# Reading a minibinder interface on a Lysinibacillus lipoprotein

The surface this binder covers, on an Ltp family lipoprotein from Lysinibacillus, combines helices rich in methionine and tyrosine with loops bearing histidine and glutamate. The 78-residue minibinder lays two helices against it. All structures and binding effects described here are computed, not measured.

Target sequence: MENAPREHKLALQKAEQYAEMMSMSKAGIYDQLISEHGEKFPTDAAQFAIDNIVFDWKANALAKAEQYAEMMSMSNQAIYEQLISQHGEKFTAEEAQYAIDNLK

Starting binder: DEELADELQSGINYVFLELFEDTRDDAGLRRRFKRQKRRARRALFDYRRSHSPRSLRRVIRLLRYAARALERVERRLR

Folding the sequences together gives this model.
């Protein structure tokens, strides 16, 4: 409670690191911030981070799509499904479609 | 099985973010850890599709390697 503003700031900083260094989706970052195997932030701090982060999520979706194409030789449809999967990358359909449309 | 895969993914994300932060000034180590992250992610992808004990053991081995590397890097920064 006393550390709520501090934890909110720290969660946002972590979210920015995950977005930049790990090419993660917004929803994927939320789950990472609250996870017992991840950052373990309280949900109010994770929500604050997600509400305030500004990032190019379409660019991250494309970066992930490129990794799947390079790493696994996957079809565009298979990559799309992996990008939106709740057990995968958790991008929105719009972000995943952008990634597929811009894959080389 | 999906819950375990999700937990392993979370652990991989956590350990490798810390490794990248701790080695931001060492291009050789960053390249090494990018390679190890790629291997761990591929192993986890294989596990999600196969659920084979061999794939699981490979994910765990790679994650343990990364965790030990993080301990060594953190110790040097002290």
């Amino acid at each position: 409670m006393e550390n709520a503003p501090r934890e909110h700031k720290l969660a946002l900083q972590k979210a920015e690191q995950y977005a930049e260094m790990m090419s993660m989706s917004k929803a994927g970052i939320y789950d990472q911030l609250i996870s017992e195997h991840g950052e373990k932030f309280p949900t109010d701090a994770a929500q604050f981070a997600i509400d305030n982060i500004v990032f190019d999520w379409k660019a991250n979706a494309l970066a992930k799509a490129e990794q799947y194409a390079e790493m696994m030789s996957m079809s565009n449809q298979a990559i799309y499904e992996q990008l939106i999967s709740q057990h995968g990358e958790k991008f929105t359909a719009e972000e995943a479609q952008y990634a597929i449309d811009n894959l080389k | 099985d999906e819950e375990l895969a999700d937990e392993l993914q979370s652990g991989i994300n956590y350990v490798f973010l810390e490794l990248f932060e701790d080695t931001r000034d060492d291009a050789g180590l960053r390249r090494r850890f990018k390679r190890q992250k790629r291997r761990a992610r591929r192993a986890l992808f294989d596990y999600r599709r196969s659920h084979s004990p061999r794939s699981l053991r490979r994910v765990i081995r790679l994650l343990r390697y990364a965790a030990r590397a993080l301990e060594r890097v953190e110790r040097r920064l002290r």

Every replacement is made in the binder. Each mutant is compared with the parent, the best design so far, and its replacements are carried forward only if it is predicted to bind better.

## Mutant 1

Do glutamate 7 to serine, aspartate 46 to glycine and arginine 48 to alanine make the predicted association less stable?

No, predicted stability is about the same, so the parent stays. Binder Ser7 adds a hydrogen bond to target His37, and binder Glu2 gains one to target His87. Ala48 gives up arginine's packing and backbone hydrogen bond at that same His87, while Gly46 loses only a glancing contact. Gains and losses may cancel.

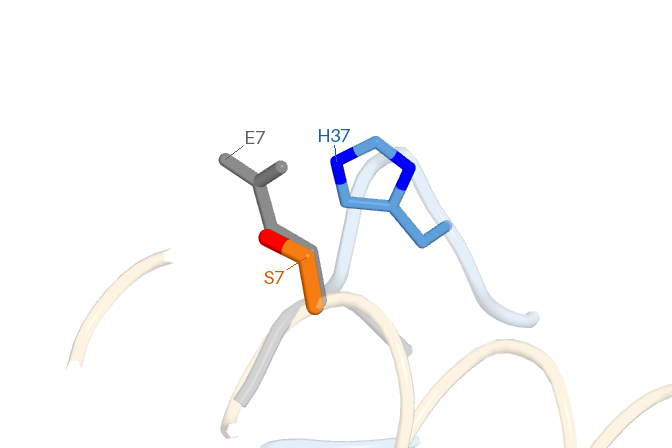
Glutamate 7 to serine beside target His37, with the old side chain gray, the new one orange and target residues blue. In every panel, a dashed line is a polar contact in that particular model; a bond that most other predictions lack is treated as absent in the text.

## Mutant 2

With glycine 11 to aspartate, phenylalanine 16 to asparagine and arginine 42 to isoleucine, is binding predicted to be tighter or looser?

Looser than the parent's, in the prediction. Binder Asp11 hydrogen-bonds to target His37 and Asn16 rests on target Met22. However, Ile42 keeps only target Met72, losing arginine's packing and backbone hydrogen bond at Met71, and binder Ser10 loses its bond to target Ser35. No single cause is isolated.

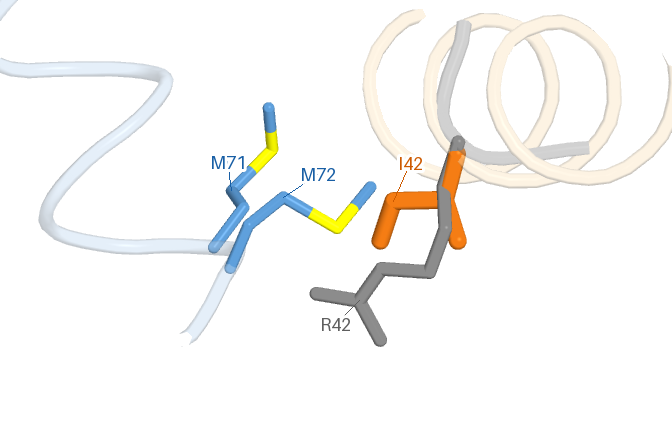
Arginine 42 to isoleucine, with target Met71 and Met72.

## Mutant 3

What is the predicted consequence of glutamate 2 to alanine, tyrosine 14 to phenylalanine and arginine 41 to glutamate?

Essentially unaltered predicted binding, and the parent stays. Binder Ala2 still meets target His87, and Phe14 still covers target Gly38 and Glu39, suggesting that the tyrosine hydroxyl is dispensable. Reversing the charge at binder position 41 removes both a salt bridge with target Glu89 and a repulsion from target Lys64, which may offset each other.

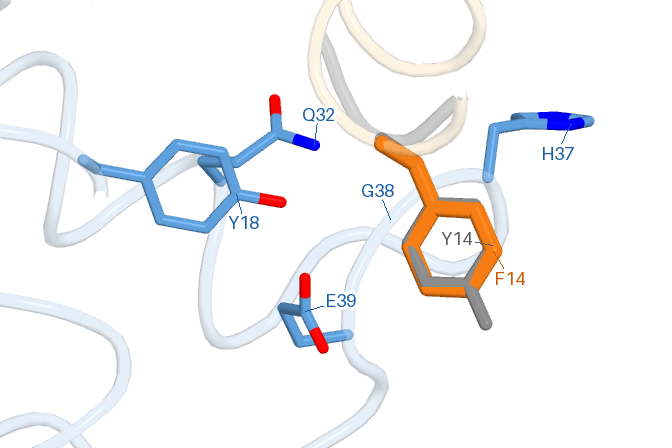
Tyrosine 14 to phenylalanine, with target residues including Gly38 and Glu39.

## Mutant 4

Do tyrosine 14 to phenylalanine, leucine 17 to isoleucine and arginine 48 to tyrosine improve the modelled fit to the target?

No, predicted binding worsens sharply. The replaced residues keep their partners, and binder Ile17 adds target Met22 to Gln17, Tyr18 and Met21. Elsewhere, binder Asn13 leaves target Met24 and binder Phe45 leaves target Tyr68. Isoleucine branches close to the backbone and may shift the helix, though Tyr48 could also be responsible.

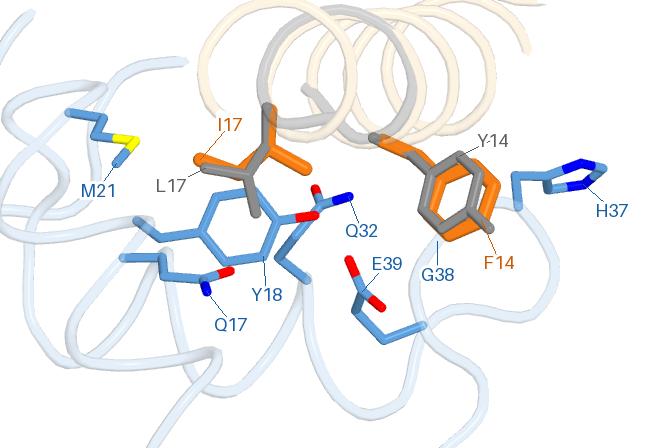
Leucine 17 to isoleucine and tyrosine 14 to phenylalanine, near target Gln17, Tyr18, Met21, Gly38 and Glu39.

## Mutant 5

Is a mutant with glutamate 7 to aspartate, tyrosine 14 to phenylalanine and leucine 17 to tyrosine expected to hold the target more tightly?

Seemingly not; its predicted grip loosens. Binder Asp7 hydrogen-bonds to target His37, and Phe14 keeps its contacts. The larger Tyr17 reaches target Lys14 and Met22 and hydrogen-bonds to Gln17, but binder Glu21 and Lys37 lose their packing on this patch. The ring may crowd out its neighbours.

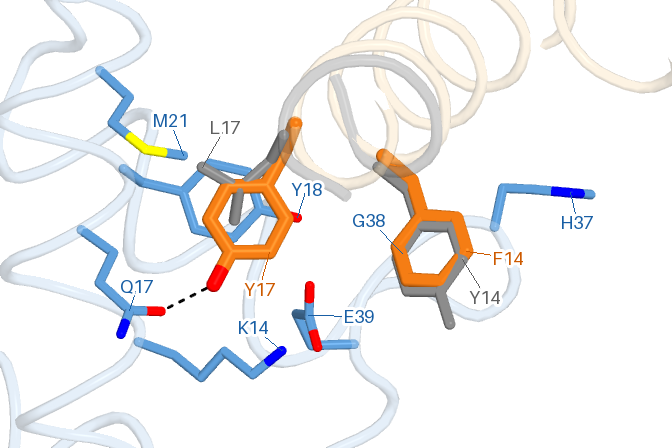
Leucine 17 to tyrosine and tyrosine 14 to phenylalanine, near target Lys14, Gln17, Tyr18, Met21 and Glu39.

## Mutant 6

Do glutamate 7 to lysine, glutamate 18 to aspartate and phenylalanine 20 to valine destabilize the modelled complex?

Yes, the predicted association is far less stable. Binder Lys7 still meets target His37, and Asp18 keeps the salt bridge to target Lys14. Val20 only grazes target Met21, where phenylalanine covered Met21 and Met22, and binder Glu21 loses its packing. Valine and aspartate both favor helices less than the residues they replace, which may contribute.

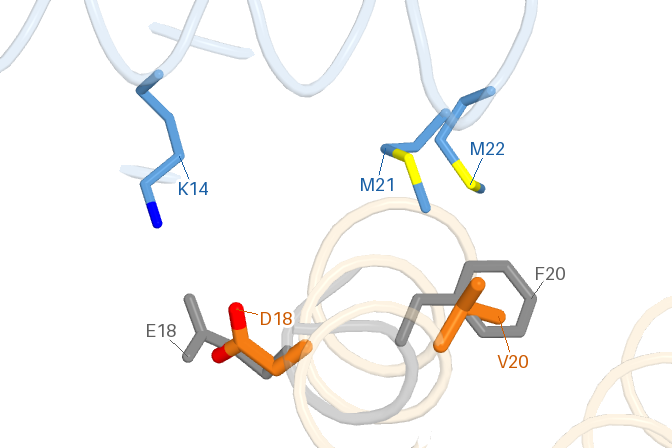
Glutamate 18 to aspartate and phenylalanine 20 to valine, with target Lys14, Met21 and Met22.

## Mutant 7

Do phenylalanine 20 to proline, arginine 42 to glutamine and phenylalanine 45 to leucine tighten or loosen predicted binding?

They loosen it greatly in the model. Binder Gln42 preserves arginine's contacts, but Pro20 has no lasting contact with the target, and Leu45 loses target Met74 while keeping Tyr68, Met72 and Gln82. Proline cannot donate a backbone hydrogen bond, so it may also distort the first helix.

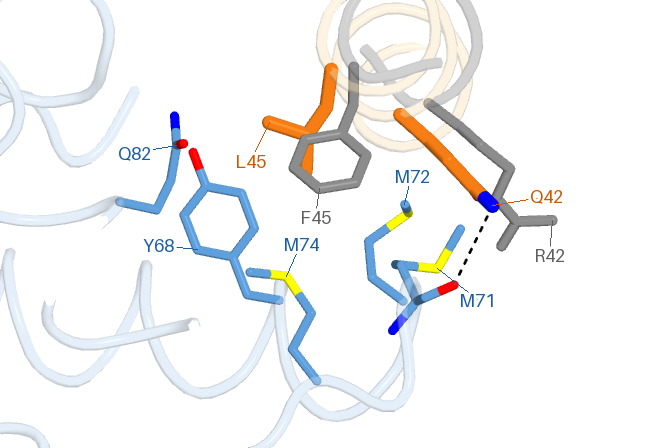
Phenylalanine 45 to leucine and arginine 42 to glutamine, with target Tyr68, Met71, Met72, Met74 and Gln82.

## Mutant 8

How do asparagine 13 to tyrosine, arginine 42 to asparagine and phenylalanine 45 to serine affect computed binding?

Predicted binding is greatly reduced, and the binder cannot be placed reliably, so its new contacts are unknown. In the parent, Asn13 rests on target Met24 and hydrogen-bonds to target Gln32. Tyrosine may be too large there, while the short, polar Asn42 and Ser45 seem ill suited to covering the target's methionines.

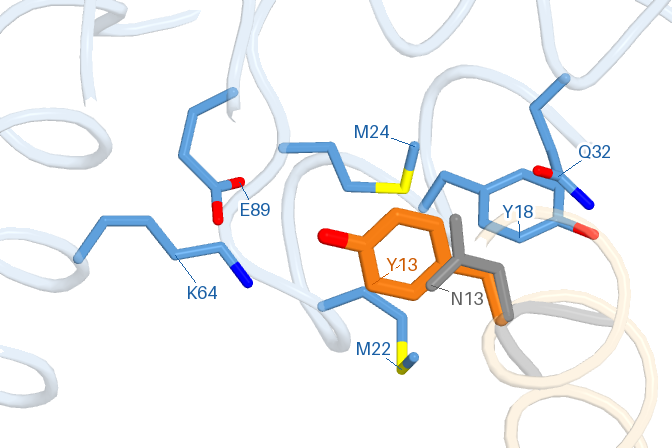
Asparagine 13 to tyrosine near target Met24 and Gln32, with the mutant laid onto the parent's pose.

## Mutant 9

Do aspartate 6 to asparagine, asparagine 13 to glutamate and glutamate 18 to aspartate improve predicted complementarity?

No, predicted binding is much worse, with no trustworthy arrangement of the complex. In the parent, these positions make polar links to target His87, Gln32 and Lys14, respectively. Glu13 would put a charge beside target Met24 and remove an amide hydrogen-bond donor, but the three effects cannot be separated.

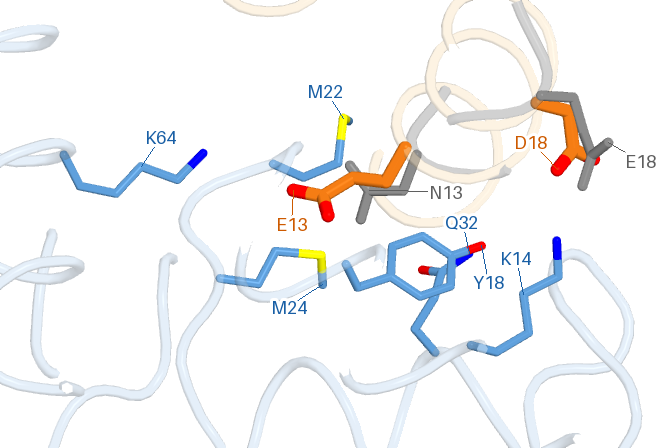
Asparagine 13 to glutamate and glutamate 18 to aspartate, laid onto the parent's pose near target Lys14, Met24 and Gln32.

## Mutant 10

Do glutamate 2 to histidine, phenylalanine 20 to leucine and arginine 42 to lysine give a firmer predicted hold?

Seemingly yes: predicted binding improves, and this mutant becomes the parent. Binder His2 stays against target His87, and binder Arg41 gains packing on target Lys64. Yet Leu20 only brushes target Met21 and Met22, and Lys42 keeps Met72 but loses Met71. The contacts do not explain the gain. They do suggest that similar losses in mutants 2 and 6 are not the whole explanation for those results.

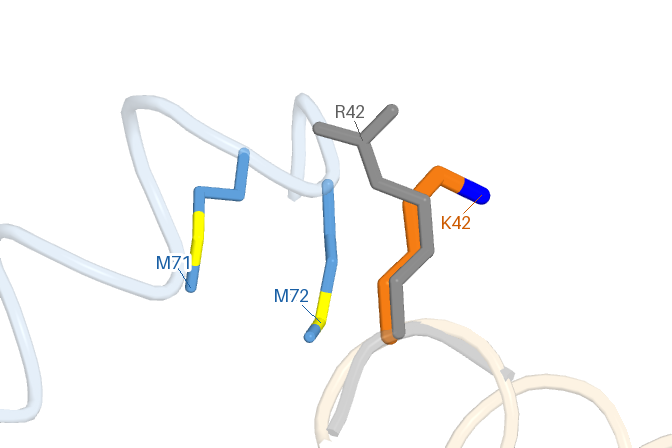
Arginine 42 to lysine, with target Met71 and Met72.

## Mutant 11

Do glutamate 7 to alanine, serine 10 to alanine and glutamate 21 to leucine make the computed association less stable?

No, it is predicted to become more stable, and this mutant is the new parent. Binder Ala7 and Ala10 both stay against target His37. Ala10 gives up serine's hydrogen bond to target Ser35 but keeps the backbone-mediated one with Gln32. Leu21 packs on target Met21 as well as Gln17. Added nonpolar contact and alanine's preference for helices may both help.

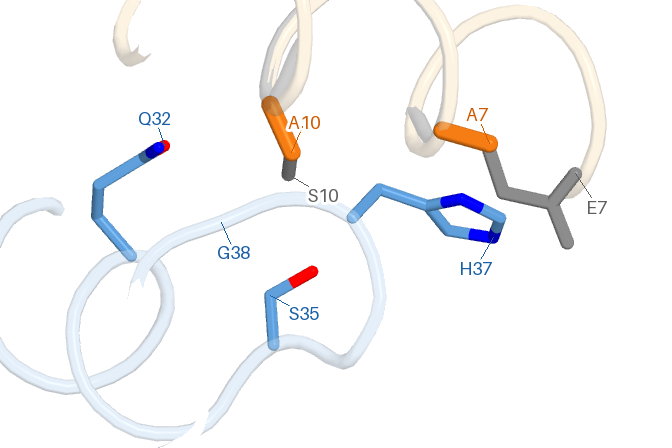
Serine 10 to alanine and glutamate 7 to alanine, with target Gln32, Ser35, His37 and Gly38.

## Mutant 12

With aspartate 6 to leucine, leucine 21 to tyrosine and phenylalanine 45 to leucine, is the target predicted to be bound more tightly or more loosely?

Much more loosely, according to the model. Binder Leu6 trades the hydrogen bond to target His87 for packing on Gln82 and His87, and Tyr21 keeps target Met21 but loses Gln17. Leu45 makes no persistent target contact, and binder Arg38 leaves target Met71, suggesting that the second helix is less well seated.

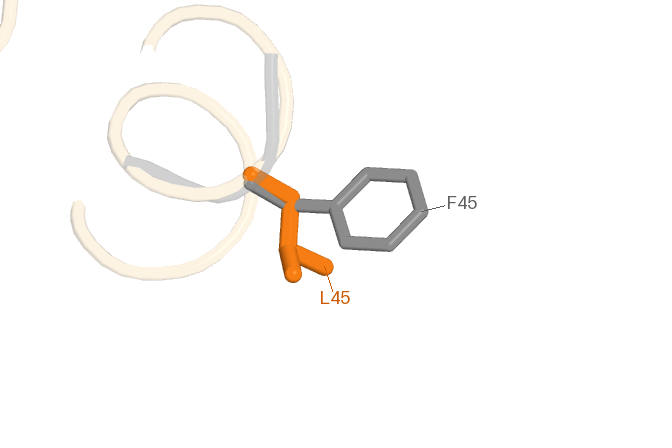
Phenylalanine 45 to leucine, with the parent laid onto the mutant's pose and no target residue near enough to draw.

## Mutant 13

What do aspartate 6 to phenylalanine, alanine 10 to valine and lysine 37 to tyrosine mean for predicted binding?

Predicted binding is reduced. Binder Phe6 lies against target Asp31 and lacks the hydrogen bond to His87. Val10 adds packing on target Gln32 and Ser35, and Tyr37 keeps target Met22, but binder Leu21 loses target Met21. The missing polar link or extra bulk at position 10 may outweigh the new contacts.

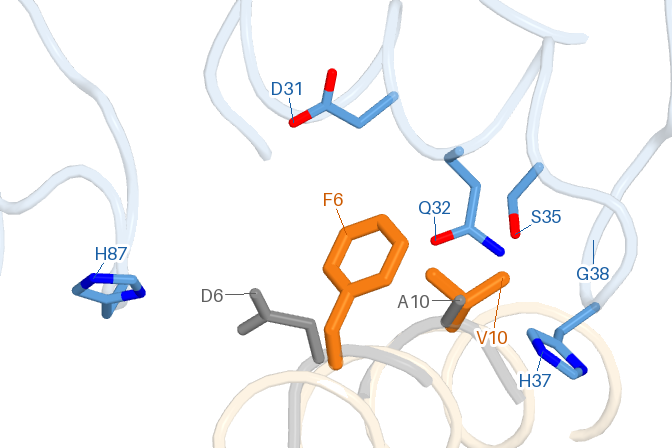
Alanine 10 to valine and aspartate 6 to phenylalanine, with target Asp31, Gln32, Ser35, His37 and His87.

## Mutant 14

Do histidine 2 to tyrosine, aspartate 6 to isoleucine and phenylalanine 16 to threonine improve the computed fit?

No, predicted binding becomes far worse. Binder Tyr2 still meets target His87, but Ile6 hardly reaches it and cannot supply aspartate's hydrogen bond. Binder Thr16 and Asn13 settle on target Met22 as binder Leu17 leaves it. Losing Asp6 is again a plausible cause, though not an isolated one.

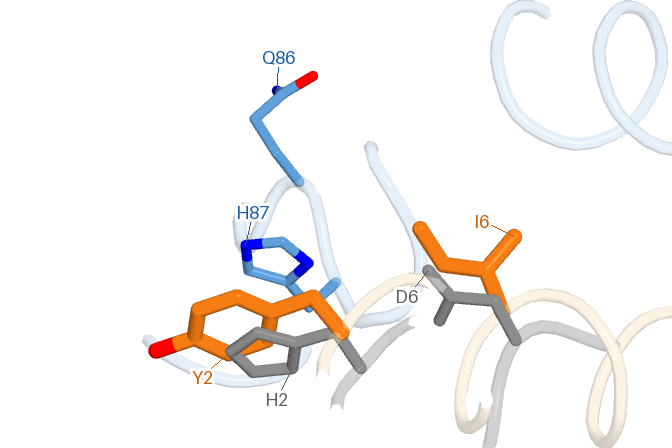
Aspartate 6 to isoleucine and histidine 2 to tyrosine, with target Gln86 and His87.

## Mutant 15

Do alanine 10 to histidine, tyrosine 14 to leucine and phenylalanine 45 to methionine strengthen the predicted grip?

Seemingly not; the predicted grip is far weaker, and the binder sits differently. Binder His10 moves from target Gln32 and His37 to Gln82, Ser85 and His87. Leu14 lies on target Gly88 and Glu89 instead of Gly38 and Glu39, and Met45 finds no stable partner. Histidine may be too large for the original site.

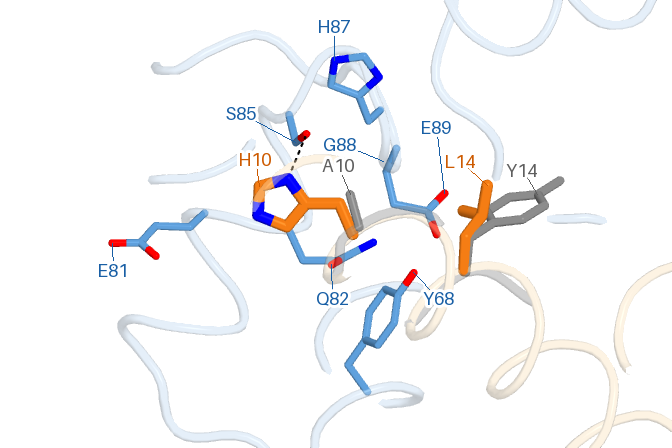
Alanine 10 to histidine and tyrosine 14 to leucine near target Gln82, Ser85, His87, Gly88 and Glu89, with the parent laid onto the mutant's pose.

## Mutant 16

Do leucine 21 to serine, lysine 37 to isoleucine and phenylalanine 45 to tryptophan destabilize the predicted association?

Yes, the modelled association is less stable. Binder Ser21 only skims target Gln17 and Met21, while Ile37 keeps target Met22. Trp45 retains target Met72 and Met74 but loses Tyr68 and Gln82, and binder Arg41 loses its salt bridge to target Glu89. Serine may be too small for its site and tryptophan too large.

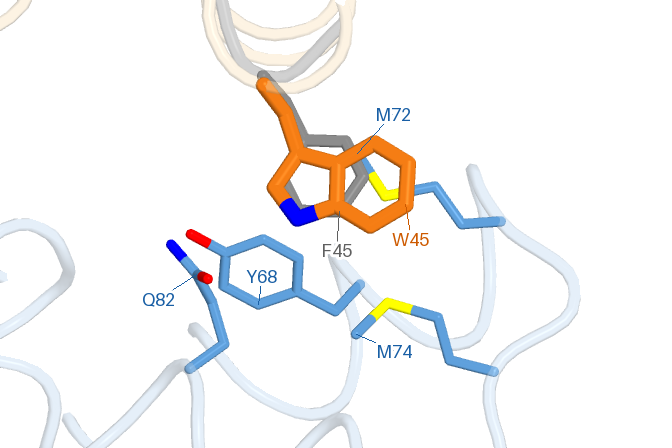
Phenylalanine 45 to tryptophan, with target Tyr68, Met72, Met74 and Gln82.

## What the target asks of a binder

The best design is mutant 11, which also carries the replacements of mutant 10. It is predicted to bind better than the start, with a confidently modelled interface.

Final binder: DHELADALQAGINYVFLELLLDTRDDAGLRRRFKRQKRRARKALFDYRRSHSPRSLRRVIRLLRYAARALERVERRLR

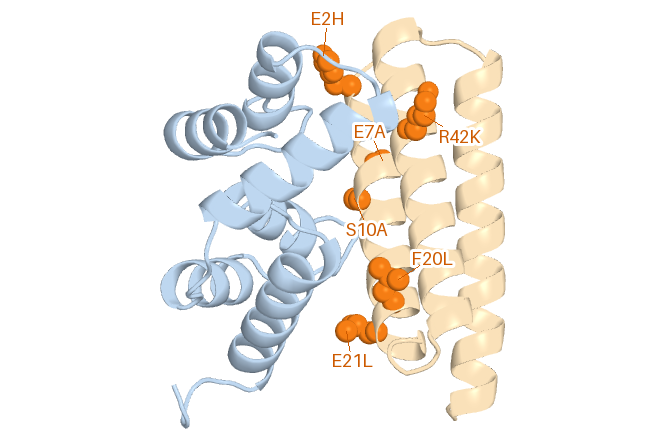
The final complex, with the target pale blue, the binder pale orange and side chains that differ from the start as orange spheres.

Because replacements come in threes, preferences at single positions are inferences. The predictions favor well-sized nonpolar side chains on the target's methionine patches: binder Leu17 and Leu21 around target Gln17 and Met21, and binder Phe45 against target Tyr68, Met72, Met74 and Gln82. Beside the target's His37 loop, they favor small residues at binder positions 7 and 10 and an aromatic ring at 14.

They also favor keeping the polar links from binder Asp6 to target His87, Asn13 to target Gln32 and Glu18 to target Lys14. Binder positions 2, 41 and 48 appear more forgiving, and leucine at 20 and lysine at 42 suit the best design.

The predictions argue against bulk at binder position 10, nonpolar residues at 6, proline in the first helix, and reshaping Leu17 or Phe45. Extra contacts at one position are a poor guide when neighbouring residues lose theirs.